The target is a putative pterin-4-alpha-carbinolamine dehydratase from Bacteria.

Target sequence: MTLKEKTCIPCKEGIDPLQKEHYSPLLSQLEHGWNVVDEKYLEKTFLFKNFEIALEFTNRIGEIAENEGHHPDIFLSWGKVVVTLFTHKINGLSESDFILASKLEAPFQECQN
Starting binder, the first template: GYMNFTEEVIDGERYPVAYLYIENEDGEDVEELEIYLPIDADDREAIEELFDLAEEIFDELLQ

Predicted complex (target, then binder):
Amino acid sequence: MTLKEKTCIPCKEGIDPLQKEHYSPLLSQLEHGWNVVDEKYLEKTFLFKNFEIALEFTNRIGEIAENEGHHPDIFLSWGKVVVTLFTHKINGLSESDFILASKLEAPFQECQN
Amino acid sequence: GYMNFTEEVIDGERYPVAYLYIENEDGEDVEELEIYLPIDADDREAIEELFDLAEEIFDELLQ
Repeated sequence: MTLKEKTCIPCKEGIDPLQKEHYSPLLSQLEHGWNVVDEKYLEKTFLFKNFEIALEFTNRIGEIAENEGHHPDIFLSWGKVVVTLFTHKINGLSESDFILASKLEAPFQECQN
Repeated sequence: GYMNFTEEVIDGERYPVAYLYIENEDGEDVEELEIYLPIDADDREAIEELFDLAEEIFDELLQ
């Protein structure tokens, strides 16, 4: 079962966030551009030819996040959407961060084509 | 084909990169092209030219 086929599961408080040896295999399953910042945030910059398409992408991924019950920070600017994933309950990364990240690639392809 | 236009972070520096994927008729990725772009992410005109270039590349590779 690939990451995009999984469902985000709520994280229990008190569980340790994923460390590098555990999130690195998950990161390697994601498309190019995903990066872990401070061993705590999973981030990708999505670039588009104009603001209108970037806004469309933002709305699509917002719908996915709502359906999964796992919500990123989304920064929208002209031709650019920066998505940052983080699990607040554990103050770090969980598998759900990577699962949600994997689901954002389909709308990205659709918006680019 | 499709494009993943993103930024890579190398040694704390951000670099715009376009990854172009060539697919067969079954939707399987058969080739990946990587284009590093020496452009500013704020240069809207250059970004528009990138998308035009990507379309030309896809047209030439999908003959």

Every structure and every verdict below is a model's computed view of the interface; nothing here has been measured in a lab.

## Mutant 1: Tyr19

Glutamine in place of Tyr19 in the binder: likely a poorer binder than the template. The template stays as it is.

Tyr19 lies on the binder's second strand, where its ring rests against the target's His32. With glutamine there, the model can't settle on a reliable placement for the complex, so there are no new contacts to read. A plausible reason for the loss is that glutamine has no aromatic ring to lay against the histidine.

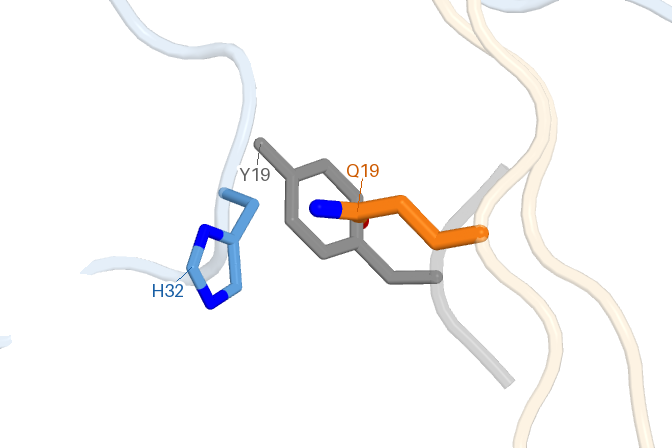
Glutamine in place of the binder's Tyr19, with the old side chain in gray, the new one in orange and the target's His32 in blue. In every panel, a dashed line is a polar contact in that particular model; only those that persist from model to model count as bonds in the text.

## Mutant 2: Asn4, Val9 and Pro16

On this prediction, leucine in place of Asn4, phenylalanine in place of Val9 and alanine in place of Pro16 would together make binding far stronger. This mutant becomes the new template.

Asn4, on the first strand, hydrogen-bonds to the target's Lys44 and to the backbone of its His32, and also packs against Phe108. Leu4 gives up both hydrogen bonds and instead covers the target's Phe108, Gln109 and Gln112. Val9 packs against the target's Asn35, while Phe9 has no lasting contact. Position 16, on the second strand, only grazes the target's Leu47 before and after.

The neighbors shift too: Thr6 now packs on the target's Phe108, and Glu7 pairs with Thr45 backbone to backbone. The broader greasy contact made by Leu4 may well contribute, but the three mutations came together and the gain can't be assigned to one of them.

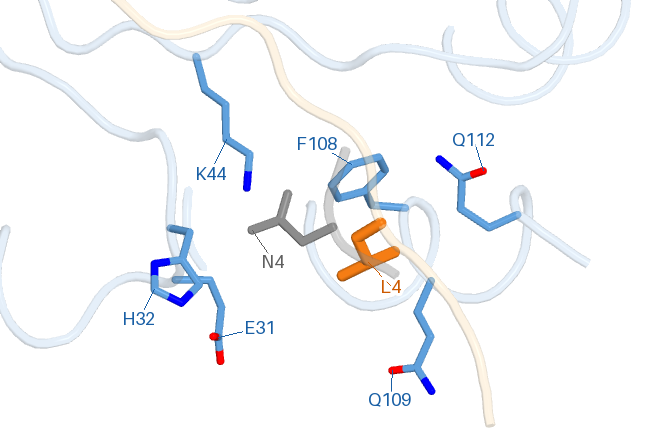
Leucine in place of the binder's Asn4, near the target's Glu31, His32, Lys44, Phe108, Gln109 and Gln112.

## Mutant 3: Glu49

Taken on its own, arginine in place of Glu49 appears to be binding-neutral in the model. The template is kept.

Glu49 sits on the binder's helix and has no steady contact with the target. Arg49 has none either. The mutation reverses a charge, yet with no target residue in reach, the charge probably has little to act on.

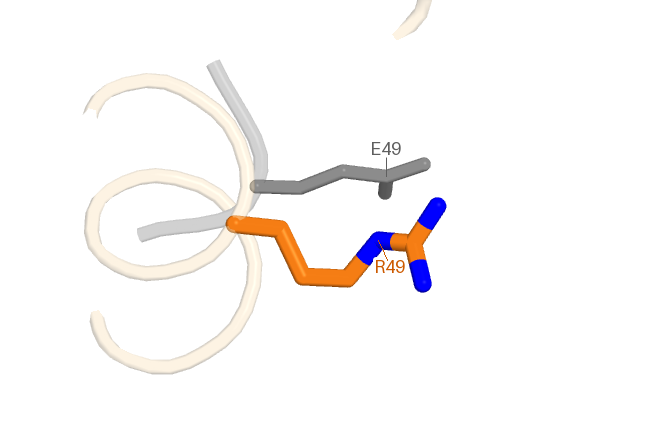
Arginine in place of the binder's Glu49, with no target residue close enough to be drawn.

## Mutant 4: Asp59

Glutamic acid in place of Asp59 in the binder: likely on par with the template, which therefore stays.

Asp59 is further along the same helix, again without a steady target contact. Glutamic acid keeps the negative charge and adds a little length, but still finds nothing on the target. A mild change at a position away from the interface would be expected to matter little, and that fits the prediction.

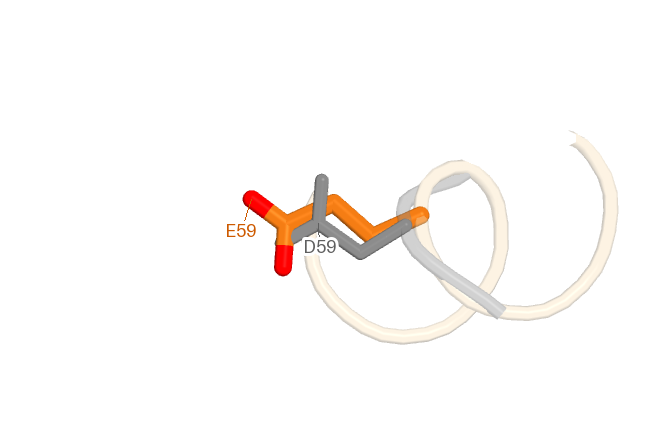
Glutamic acid in place of the binder's Asp59, with no target residue close enough to be drawn.

## Mutant 5: Glu8, Tyr19 and Arg44

On this prediction, aspartic acid in place of Glu8, asparagine in place of Tyr19 and leucine in place of Arg44 would together make binding far weaker. The template is unchanged.

Glu8, on the first strand, packs against the target's Gly33; the shorter Asp8 leaves it and only skims Asn35. Arg44, on the helix, lies against the target's Trp78, and Leu44 all but loses that contact. Asn19 still touches His32, though without a ring. Nearby, the binder's Asp43 loses its salt bridge with the target's Lys80.

Several contacts thin out at once, which may explain the size of the drop, but this mutant can't say which mutation costs most.

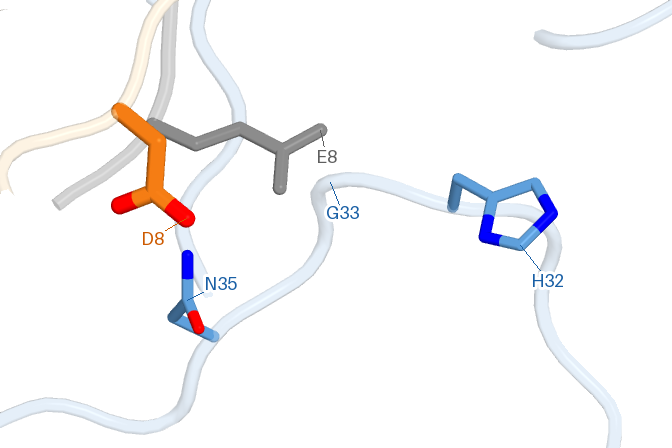
Aspartic acid in place of the binder's Glu8, near the target's His32, Gly33 and Asn35.

## Mutant 6: Leu4, Phe9 and Leu20

Taken together, asparagine in place of Leu4, glutamic acid in place of Phe9 and phenylalanine in place of Leu20 appear to be binding-neutral in the model. The template is kept.

Asn4 still packs on the target's Phe108 but loses Gln109 and Gln112, and the binder's Glu8 loses its contact with Gly33. Positions 9 and 20 have no steady target contact with either residue.

Lost contacts with no predicted cost are a puzzle, and the contacts don't solve it. One mutation may offset another. The lesson is caution: Leu4 makes the wider contact, but this result doesn't show that it is indispensable.

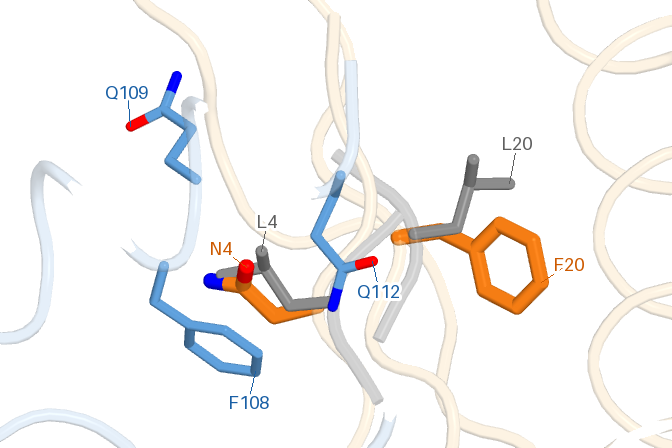
Asparagine in place of the binder's Leu4 and phenylalanine in place of its Leu20, near the target's Phe108, Gln109 and Gln112.

## Mutant 7: Tyr2

Glutamic acid in place of Tyr2 in the binder: likely a far poorer binder than the template, which stays.

Tyr2, near the start of the first strand, packs against the target's Gln109. Glu2 makes only marginal contact with Gln109 and Asn113. The neighbors rearrange as well: Thr6 leaves Phe108 for a hydrogen bond to the backbone of Thr45, and Glu7 no longer packs on Leu47. A hydrogen bond to the target's His32 passes from the binder's Glu31 to its Glu32.

The likely reason is that a small charged side chain can't replace the broad surface of a tyrosine.

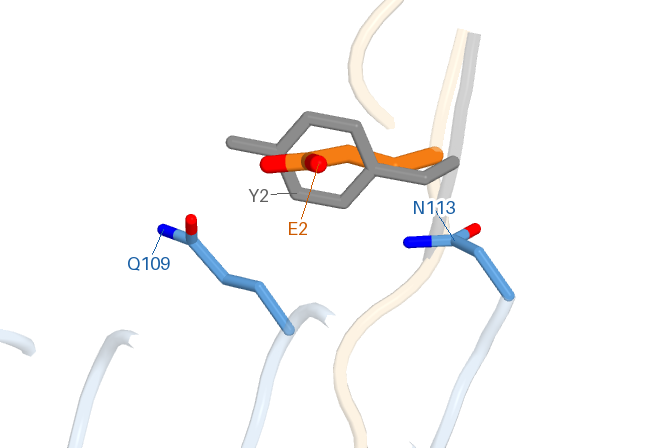
Glutamic acid in place of the binder's Tyr2, near the target's Gln109 and Asn113.

## Mutant 8: Glu34

On this prediction, leucine in place of Glu34 would make binding weaker. The template remains.

Glu34, on the third strand, is at the very edge of reach of the target's His32, and Leu34 has no steady contact at all. Elsewhere, the binder's Thr6 trades its packing on Phe108 for a hydrogen bond to the backbone of Thr45.

So little contact is lost at position 34 itself that the contacts don't really account for the result.

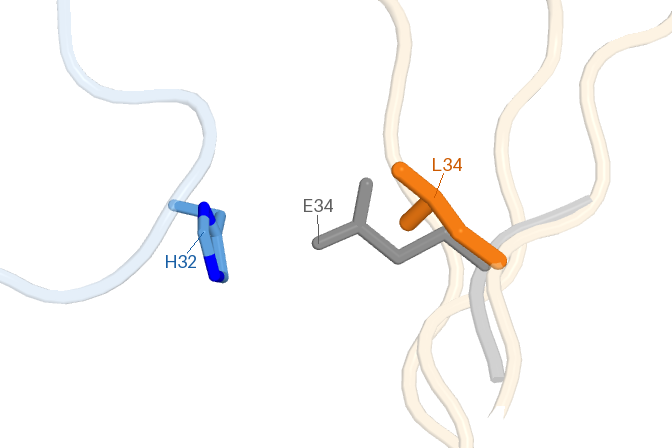
Leucine in place of the binder's Glu34, near the target's His32.

## Mutant 9: Asp43

Taken on its own, tyrosine in place of Asp43 appears to disfavor binding in the model. The template is kept.

Asp43, on the helix, forms a salt bridge with the target's Lys80. Tyr43 still lies against that lysine, but the salt bridge is gone. The binder's Glu31 also stops packing on the target's His32. The simplest inference is that contact alone doesn't make up for a lost negative charge facing a positive one.

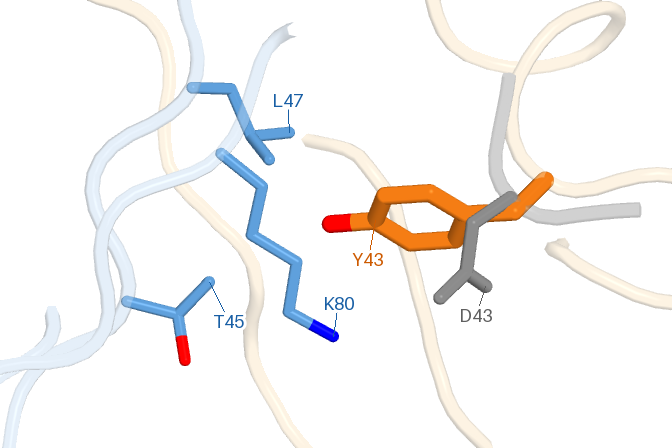
Tyrosine in place of the binder's Asp43, near the target's Thr45, Leu47 and Lys80.

## Mutant 10: Asp43 again

Glutamic acid in place of Asp43 in the binder: likely a better binder than the template. It becomes the new template.

Glu43 keeps the salt bridge with the target's Lys80 and also packs along it. The one contact lost is that of the binder's Ile47 with the target's Gly79. Compare the previous mutant: tyrosine brings bulk without charge, whereas glutamic acid keeps the charge and is slightly longer than aspartic acid. That extra length probably lets it do both jobs.

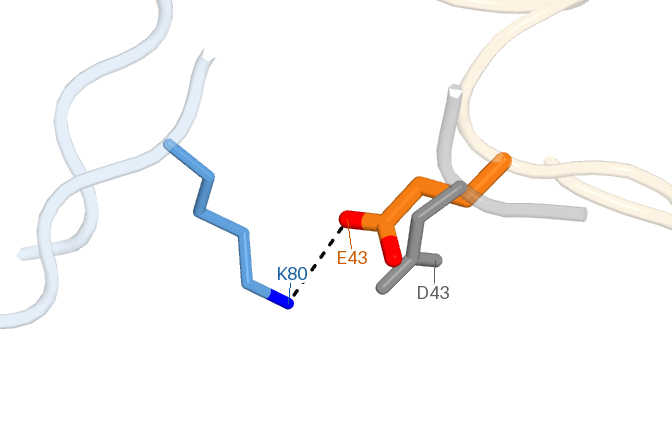
Glutamic acid in place of the binder's Asp43, near the target's Lys80.

## Mutant 11: Tyr19 again

On this prediction, isoleucine in place of Tyr19 would make binding far weaker. The template stays.

Ile19 still packs on the target's His32, so a greasy side chain can keep the contact. Around it, though, the first strand changes: Thr6 loses Phe108 and gains a hydrogen bond to the backbone of Thr45, Glu7 loses Leu47, and Glu8 loses Gly33. Isoleucine, like glutamine before it, lacks an aromatic ring, which may be what this position needs.

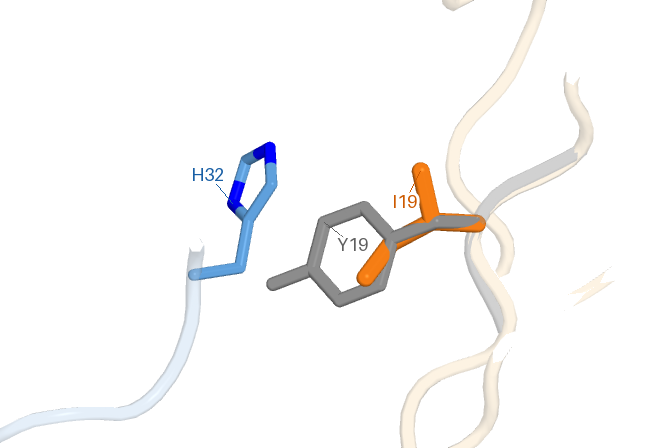
Isoleucine in place of the binder's Tyr19, near the target's His32.

## Mutant 12: Thr6

Taken on its own, asparagine in place of Thr6 appears to be binding-neutral in the model. The template is kept.

Thr6, on the first strand, packs on the target's Phe108. Asn6 gives that up, and its side chain hydrogen-bonds to the backbone of His32 instead. A polar contact replaces a packing one, and the two may roughly cancel.

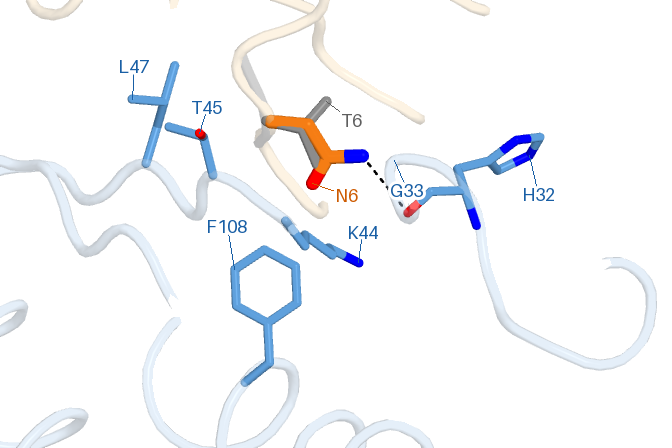
Asparagine in place of the binder's Thr6, near the target's His32, Gly33, Lys44, Thr45, Leu47 and Phe108.

## Mutant 13: Glu7, Glu8 and Phe51

Leucine in place of Glu7, glutamine in place of Glu8 and leucine in place of Phe51 in the binder: likely a far poorer binder than the template, which is retained.

In the template, Glu7 pairs with the target's Thr45 through the backbone, packs on Thr45 and Leu47, and forms a salt bridge with Lys80. Glu8 packs on Gly33. Phe51, on the helix, packs on Leu47, Phe48 and Lys49. The model finds no dependable arrangement for the mutant, so the new contacts can't be described. All three positions touch the target, and this result alone can't tell them apart.

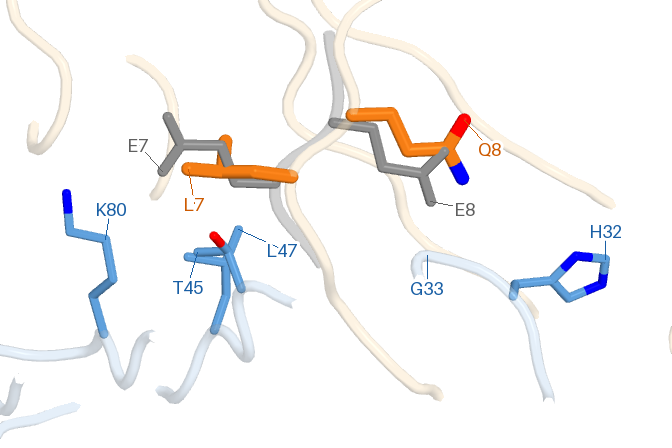
Leucine in place of the binder's Glu7 and glutamine in place of its Glu8, near the target's His32, Gly33, Thr45, Leu47 and Lys80.

## Mutant 14: Leu4, Glu8 and Phe51

On this prediction, valine in place of Leu4, asparagine in place of Glu8 and glutamine in place of Phe51 would together make binding far weaker. The template doesn't change.

Leu4 packs on the target's Phe108 and Gln109, and the roles of Glu8 and Phe51 are as before. Again the predicted pose is too uncertain to read. Valine is only a little smaller than leucine, whereas glutamine replaces an aromatic ring with a polar chain, so position 51 is a reasonable suspect. It needs testing by itself.

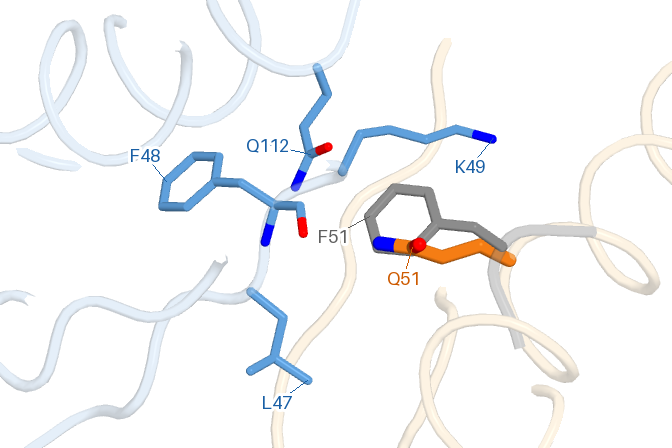
Glutamine in place of the binder's Phe51, near the target's Leu47, Phe48, Lys49 and Gln112.

## Mutant 15: Phe51 alone

Taken on its own, glutamine in place of Phe51 appears to disfavor binding in the model. The template is kept.

This time the pose is readable. Gln51 loses the target's Leu47 and has only a faint hold on Phe48 and Lys49. Other helix contacts go too: Glu43 no longer packs on Lys80, Glu48 leaves Trp78, and Glu55 loses its salt bridge with Lys49. A polar side chain is probably a poor substitute for an aromatic one beside Leu47 and Phe48. The predicted loss is smaller than the triple mutant's, so Phe51 may explain part of that drop.

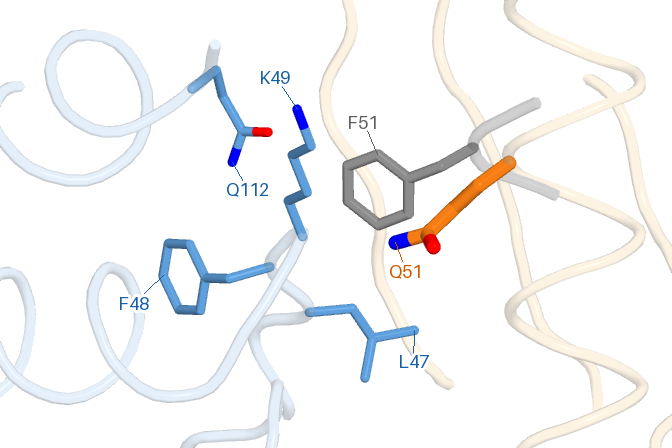
Glutamine as the only mutation, in place of the binder's Phe51, near the target's Leu47, Phe48, Lys49 and Gln112.

## Mutant 16: Glu7 alone

Leucine in place of Glu7 in the binder: likely a better binder than the template. It becomes the new template.

Leu7 keeps the backbone pairing with the target's Thr45 and the packing on Thr45 and Leu47. It gives up the salt bridge with Lys80, while the binder's Glu43 keeps its own. Glu43's packing on Lys80 and Glu48's on Trp78 are lost. An uncharged, greasy side chain probably suits the neighborhood of Leu47 better than a charged one. This also suggests that leucine at position 7 wasn't what sank the earlier triple mutant.

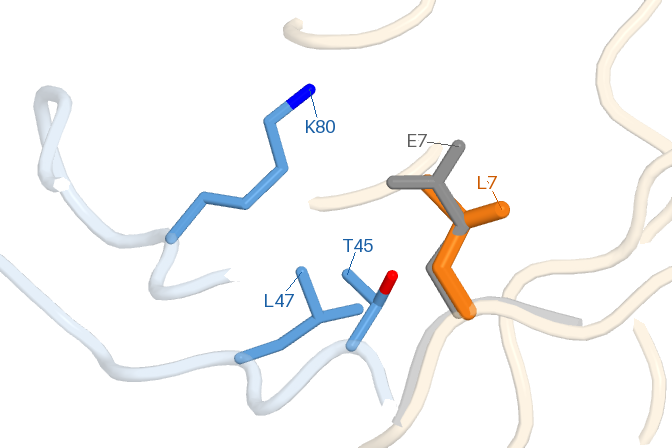
Leucine in place of the binder's Glu7, near the target's Thr45, Leu47 and Lys80.

## Mutant 17: Leu7, Tyr19 and Glu55

On this prediction, lysine in place of Leu7, glutamic acid in place of Tyr19 and asparagine in place of Glu55 would together make binding far weaker. The template stands.

Leu7 and Tyr19 have the roles already described, and Glu55, on the helix, forms a salt bridge with the target's Lys49. No trustworthy pose emerges for the mutant. Lysine puts a positive charge in a region that holds the target's Lys80, and asparagine removes the charge that faces Lys49. Either could hurt, as could the loss of Tyr19's ring, but the shares can't be separated.

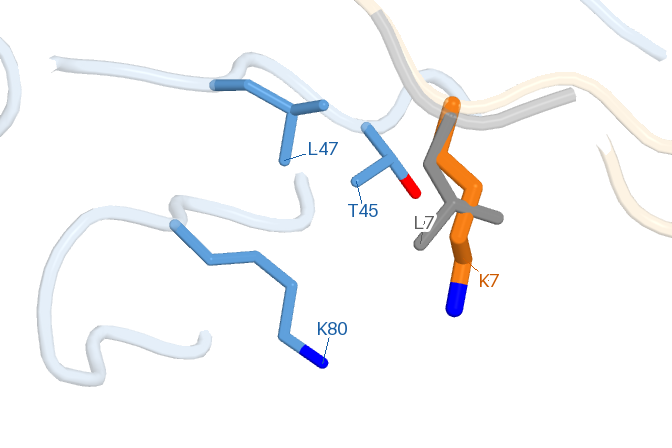
Lysine in place of the binder's Leu7, near the target's Thr45, Leu47 and Lys80.

## What this target wants from a binder

The best design overall is the template from mutant 16. It carries Leu4, Leu7, Phe9, Ala16 and Glu43, and is predicted to bind far better than the starting binder.

Final sequence: GYMLFTLEFIDGERYAVAYLYIENEDGEDVEELEIYLPIDADEREAIEELFDLAEEIFDELLQ

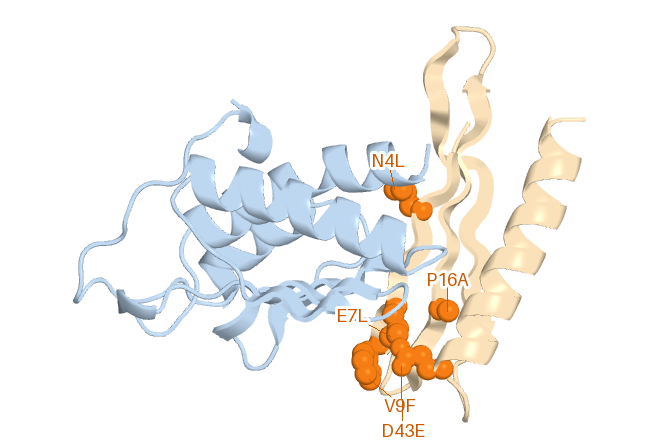
The whole final complex, with the target in pale blue, the binder in pale orange and the side chains that differ from the start as orange spheres.

The predictions favor a first strand that is greasy where it faces the target. Position 7 does best with leucine, beside the target's Thr45 and Leu47. Position 2 favors tyrosine against Gln109, and glutamic acid there is predicted to be costly. Leucine at position 4 covers Phe108, Gln109 and Gln112, but its value is less certain, since asparagine came out level in a mixed mutant. Position 6 accepts threonine or asparagine.

On the second strand, position 19 favors tyrosine against His32. Glutamine and isoleucine each look worse alone, and asparagine and glutamic acid appear only in mutants that fail as a group.

On the helix, position 51 favors phenylalanine over glutamine, against Leu47, Phe48 and Lys49. Position 43 wants a negative charge for Lys80, with glutamic acid ahead of aspartic acid and tyrosine behind both. Glu55 facing Lys49 and Arg44 against Trp78 look worth keeping, though they were changed only in company, as was Glu8 beside Gly33.

What the predictions advise against is trading aromatic rings for polar or charged side chains at the contact positions, and dropping the negative charge opposite Lys80 on the helix. Positions 49 and 59, away from the target, tolerated the single changes tried and offer little to gain.